Mutating a minibinder against a winged helix DNA-binding protein from Solirubrobacterales

Target sequence: MSAPTAQQTSGRARDVEHVAEGLVPRAGLLTRLLLPEGDRSLTRAEAALLAALEAGPRRVTELAGVLAFAQPTVTQLVGRLDGRGLLERARDPQDGRAVRVTLTPAGRRELATVRASYRTVLREKLADRSDEQVRALAQAIDVLDDLIAALRDDRGPA

Starting binder sequence: SYDENYEEIVAVLKKNRKEILDEVEKVKEEIAKEGGDALSEEDQMIKINGAPSEAFKRILRKNIFPKMSDHELRNLVDDLMMMPGFFERVFGNQ

Modelled complex:
Amino acid sequence: MSAPTAQQTSGRARDVEHVAEGLVPRAGLLTRLLLPEGDRSLTRAEAALLAALEAGPRRVTELAGVLAFAQPTVTQLVGRLDGRGLLERARDPQDGRAVRVTLTPAGRRELATVRASYRTVLREKLADRSDEQVRALAQAIDVLDDLIAALRDDRGPA
Amino acid sequence: SYDENYEEIVAVLKKNRKEILDEVEKVKEEIAKEGGDALSEEDQMIKINGAPSEAFKRILRKNIFPKMSDHELRNLVDDLMMMPGFFERVFGNQ
């Protein structure tokens, strides 16, 4: 297996640099533009916290770790979402001193509403794109999954 | 991009930290006037921890983002408060 030529290395290096410079700003802008507007709409942080509870109840410290959020911020978000009935706090049945945060049926519906809104907008904006453009985005999702998994491994298992 | 504004945001919030701390004290006084029976200790901490975000929004709207929508501003402040080290950057350096 031979080393790539200088030209092949330069082309790959350019593509890597384009992704390295462009991915994060575009992901941030995309989620901002897709997020429903309104006084009662979830923030990105609120939506991420509710999504982290879909797999089951979690303690506040677990949420802070999973989300890579500062713990006082998680405490505030939990309080806001609890006040809206979108999650609830309950004692851990295995440890009565610990408090677990659980997604309510209303919280599941709100998260589903946000996701349905994203899907509707994306389907509309993709309708006029070529099959190749749509396929490129679909393939990029698989790569992003692998990249996210690698970044979580760098932080260490819980 | 808020990445490009992060250092400006931190600087503006540090400059205005008295207003932020005053908001926290205001919330503590309101809790005390209503009595401990109205809210559990955990609920009181939630309310106190929420006080800085209202001050952050006001300060940032006034000084950097006068035309940002309420929703965008809520998102920005939540994103900032999620970042490890943000509070130390604004309130630290004894």

All structures and effects on binding were computed, not measured by experiment.

Round 1. Introduced together, Ile46→Phe and His71→Arg compromised predicted affinity. In the parent, binder Ile46 (helix 2) lay against target Gly79, while His71 (helix 3) hydrogen-bonded to the target's Pro36 backbone and touched Glu37 and Ser41. The variant could not be placed reliably, so neither mutation could be singled out.

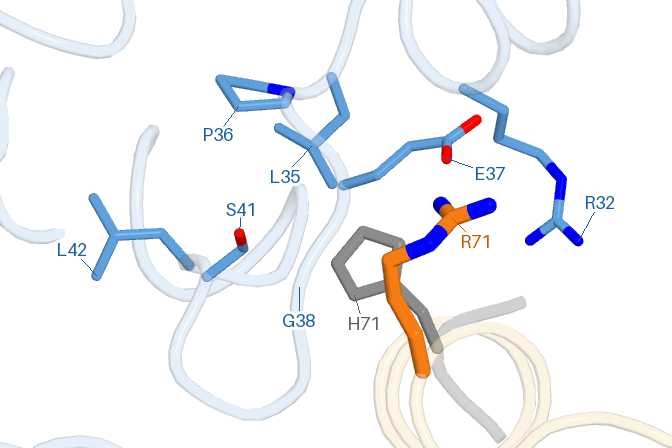
His71→Arg near target Pro36, Glu37 and Ser41, with the old side chain gray, the new one orange and target residues blue. Each close-up shows one of several predicted models, with close polar atoms joined by dashes; some don't hold up in repeat predictions, and the text doesn't count them.

Round 2. Asp43→Thr and Asn75→Gln shifted predicted binding unfavorably. Binder Asp43 (helix 2) had formed a salt bridge with target Arg89, which neutral threonine cannot make. Asn75 (helix 3) had contacted target Thr43 and hydrogen-bonded to the Arg44 backbone. No dependable pose showed where the longer glutamine went.

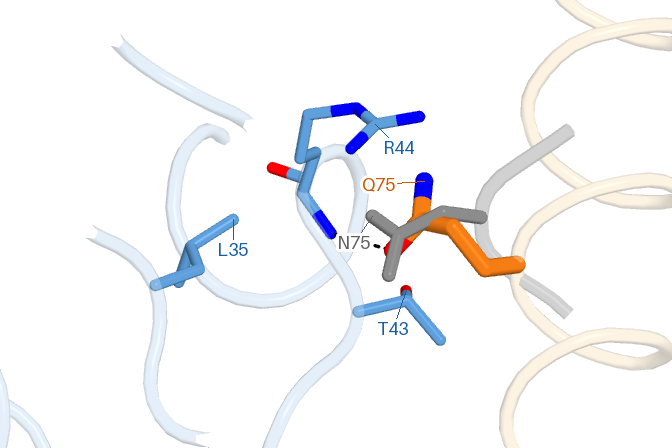
Asn75→Gln beside target Thr43 and Arg44.

Round 3. With Gly50→Tyr and Glu72→Ser in place, the binder underperformed the parent in prediction. Binder Gly50 (helix 2) had grazed target Gln76, and Glu72 (helix 3) had paired with target Arg32. Added bulk or lost charge might have been responsible, but the variant's placement was uncertain.

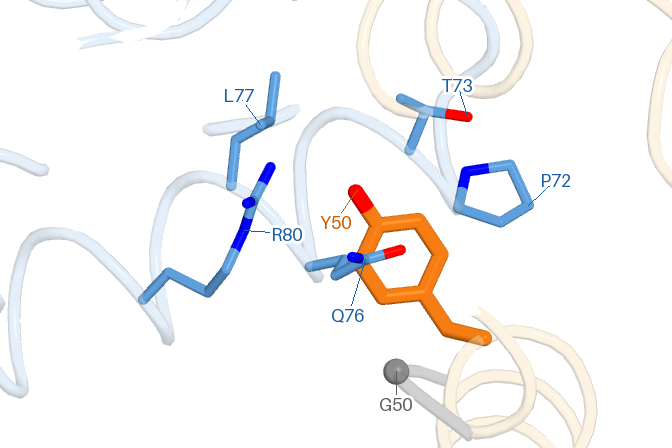
Gly50→Tyr, laid onto the parent's pose, near target Thr73, Gln76 and Arg80.

Round 4. Predicted binding by the Asp78→Phe variant trailed the parent's by a wide margin. From helix 3, binder Asp78 had hydrogen-bonded to target Thr43, touched Ala45 and formed a salt bridge with Arg80, despite the nearby negative Glu46. No trustworthy complex emerged, probably because a large nonpolar ring could replace neither polar interaction.

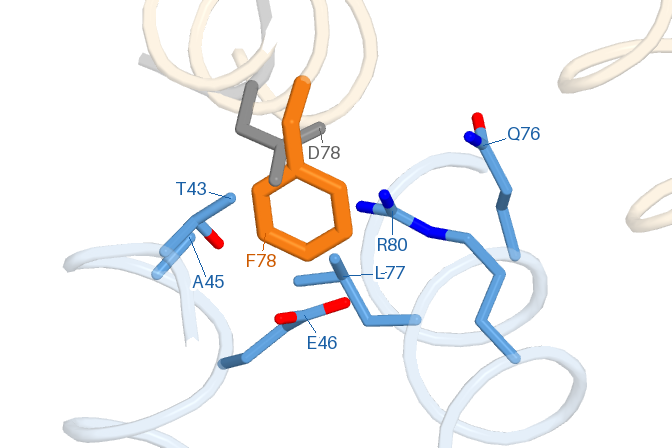
Asp78→Phe, laid onto the parent's pose, among target Thr43, Glu46 and Arg80.

Round 5. Gly50→Phe with Asn75→Gln seemed to hurt predicted binding badly. The binder's light touch on target Gln76 and its hydrogen bond to Arg44 were both at stake, and no pose was convincing. An aromatic at 50 and glutamine at 75 had each now appeared in two weaker variants, though never alone.

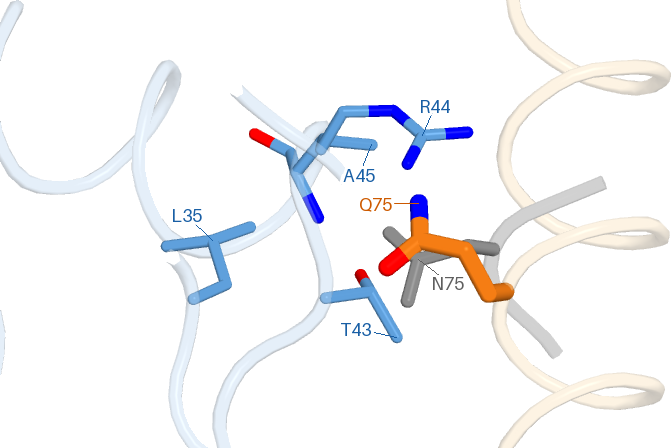
Asn75→Gln near target Thr43, Arg44 and Ala45.

Round 6. Carrying Arg74→Tyr and Met82→Leu, the binder formed a weaker predicted interaction than the parent. In helix 3, Arg74 had hydrogen-bonded to the target's loop backbone at Gly38, Asp39 and Ser41, and Met82 had rested on target Ala45 and Phe69. Tyrosine lacks arginine's multiple hydrogen-bond donors, a possible cause that the unresolved pose could not confirm.

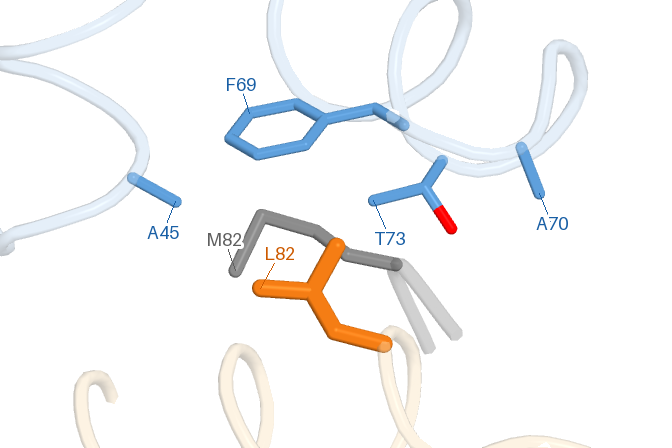
Met82→Leu near target Ala45 and Phe69.

Round 7. Asn75→Ala and Asp78→Trp severely compromised predicted affinity. Both removed polar binder side chains that had engaged target Thr43 and its neighbors, and the variant found no reliable placement. Given round 4, the aromatic at 78 was the likelier cause.

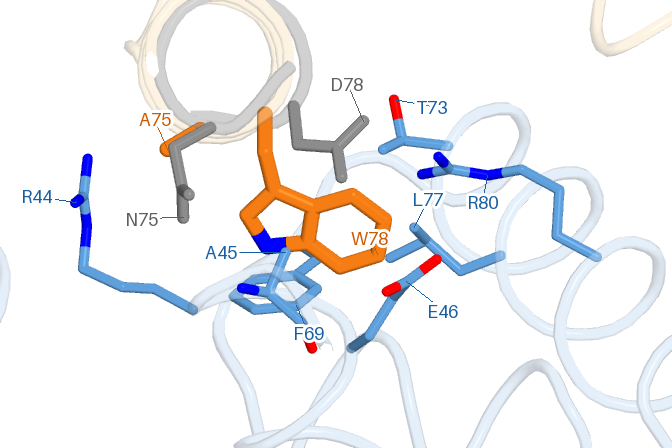
Asp78→Trp and Asn75→Ala, laid onto the parent's pose, near target Arg44, Ala45 and Arg80.

Round 8. Glu42→Met shifted predicted binding favorably, and the variant became the parent. Binder Glu42 (helix 2) had formed a salt bridge with target Arg89. Methionine kept contact with Arg89 and also reached target Val60, Val78 and Val99, where helices meet strands. Covering these nonpolar side chains apparently outweighed the lost charge pair. Elsewhere, binder Asn49 gained contact with target Pro72, and Arg74 met target Arg80 while losing its hydrogen bonds to Gly38 and Ser41.

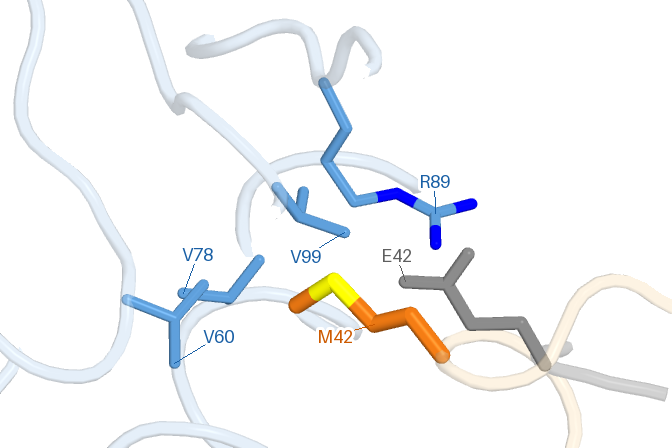
Glu42→Met among target Val60, Val78, Arg89 and Val99.

Round 9. With Met45→Phe and Met81→Ala, the binder was predicted to underperform the parent. Binder position 45 still only brushed target Thr75, and position 81 kept its backbone hydrogen bond to Thr73. A hydrogen bond to target Gln76 from binder Ser53 gave way to one from the Gly50 backbone. These small changes did not clearly explain the decline.

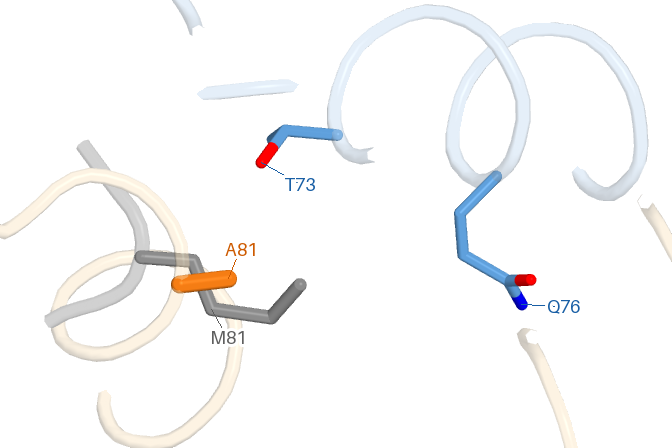
Met81→Ala near target Thr73 and Gln76.

Round 10. Predicted binding by the Ser1→Gln variant resembled the parent's, and the mutation was not kept. Neither side chain at the binder's N terminus touched the target consistently. Binder Arg74 lost contact with target Arg80, suggesting that this contact mattered little.

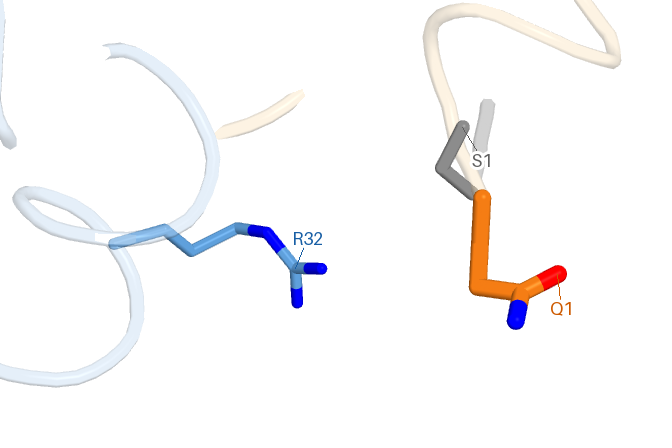
Ser1→Gln, shown with target Arg32.

Round 11. Asn49→Ile seemed to hurt predicted binding greatly. Binder Asn49 (helix 2) had rested on target Pro72. Isoleucine touched Pro72, Thr75 and Gln76, and binder Met81 also reached Gln76, so more contact did not mean a better result. A branched nonpolar side chain may have suited this partly polar surface poorly, although the contacts did not establish that.

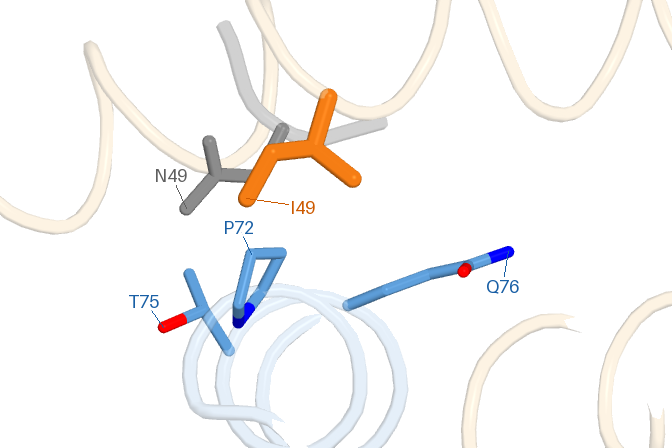
Asn49→Ile against target Pro72, Thr75 and Gln76.

Round 12. Carrying Asp43→His, the binder formed a weaker predicted interaction than the parent. Its salt bridge with target Arg89 dwindled to a glancing touch, and binder Arg74 lost contact with target Thr43 and Arg80. Together with the threonine in round 2, this suggested that position 43 needed its negative charge.

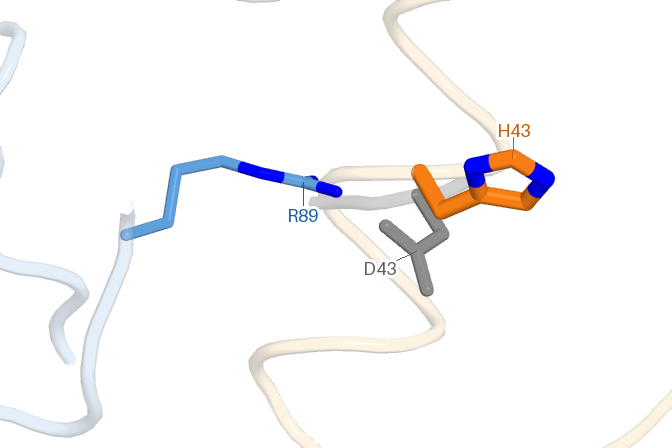
Asp43→His beside target Arg89.

Round 13. Ser53→Met and Asn75→Ala conserved predicted affinity and were not kept. Binder Met53 (helix 2) lay against target Gln76, replacing serine's hydrogen bond. Ala75 retained target Thr43 but lost Arg44. Either both hydrogen bonds were dispensable or the new packing compensated, which again pointed toward Trp78 as the main problem in round 7.

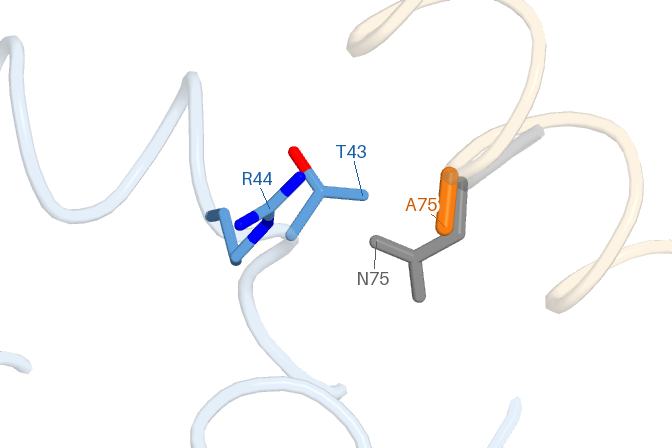
Asn75→Ala beside target Thr43 and Arg44.

Round 14. Glu19→Val and Met82→Val shifted predicted binding favorably, and both passed into the new parent. Binder position 19 (helix 1) had no lasting target contact before or after. Val82 gave up target Ala45, kept Phe69, and added contact with Thr73 and a backbone-to-backbone hydrogen bond with Ala70. Binder His71 and Arg74 regained hydrogen bonds to the target's Pro36 and Gly38 backbones, respectively. The shorter valine may have let helix 3 settle closer, but neither mutation was tested alone.

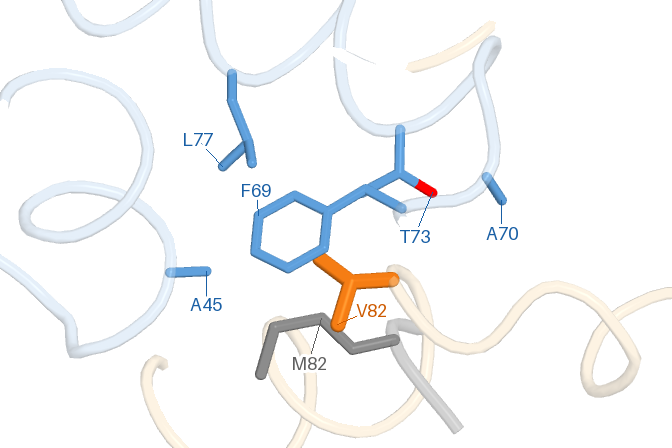
Met82→Val near target Phe69, Ala70 and Thr73.

Round 15. With Pro52→Tyr and Glu72→Gln, the binder matched the parent in prediction, and the parent stayed. Binder position 52 remained clear of the target. Glu72 no longer had a stable partner in this parent, and glutamine merely skimmed target Glu37. Binder His71 and Arg74 lost hydrogen bonds to the target's Pro36 and Gly38, while His71 gained one to the Leu42 backbone, suggesting some latitude along this loop.

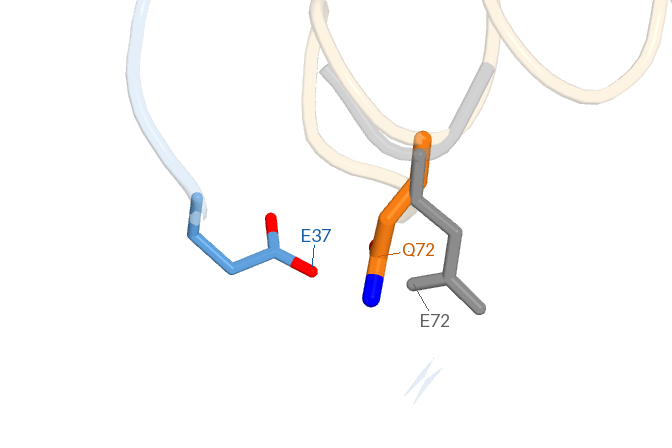
Glu72→Gln near target Glu37.

Round 16. Predicted binding by the variant with Gly50→Ala and Ser53→Thr resembled the parent's, so neither was retained. Both binder positions went from grazing target Gln76 to packing against it, and Thr53 and the Asn49 backbone hydrogen-bonded to it. Modest additions fitted here but brought no evident gain.

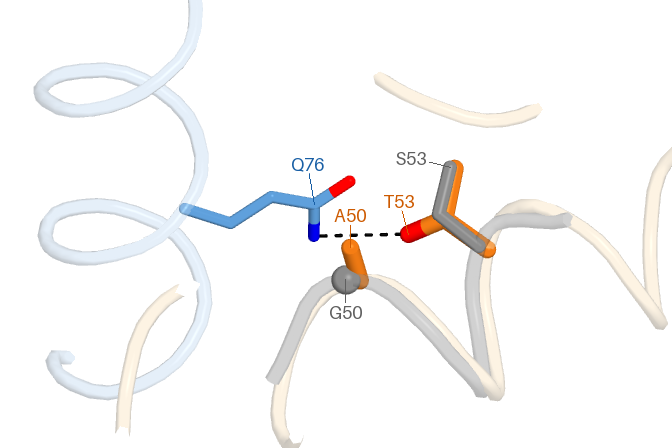
Ser53→Thr and Gly50→Ala around target Gln76.

The best design came from round 14 and carried Glu19→Val, Glu42→Met and Met82→Val. It was predicted to bind far better than the starting design, with a confidently modelled interface.

Final binder sequence: SYDENYEEIVAVLKKNRKVILDEVEKVKEEIAKEGGDALSEMDQMIKINGAPSEAFKRILRKNIFPKMSDHELRNLVDDLMVMPGFFERVFGNQ

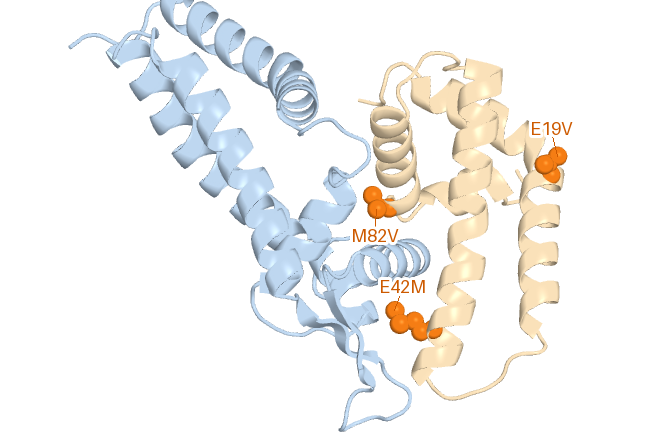
The whole final complex, with the target pale blue, the binder pale orange and side chains that differ from the start as orange spheres.

The predictions favored a binder that engaged this target with two helices. On helix 2, they favored nonpolar methionine at 42 against target Val78 and Val99, flanked by Leu39 on the strands and Ile46 on Thr75 and Gly79. They also favored an acidic residue at 43 for target Arg89, and asparagine over isoleucine at 49, which hydrogen-bonded to the target's Pro72 backbone in the final model.

On helix 3, the favored design kept Asp78 for target Thr43 and Arg80, Asp79 for Arg44, and the hydrogen-bond donors His71 and Arg74 for the loop backbone. Compact, nonpolar Val82 sat against target Phe69 and Thr73, though its benefit was not isolated.

The clearest changes to avoid, by these predictions, were an aromatic at 78, isoleucine at 49 and loss of the charge at 43. Aromatics at 46, 50 and 74 and glutamine at 75 were suspect but appeared only in paired mutations. Extra contact with target Gln76 brought no predicted advantage.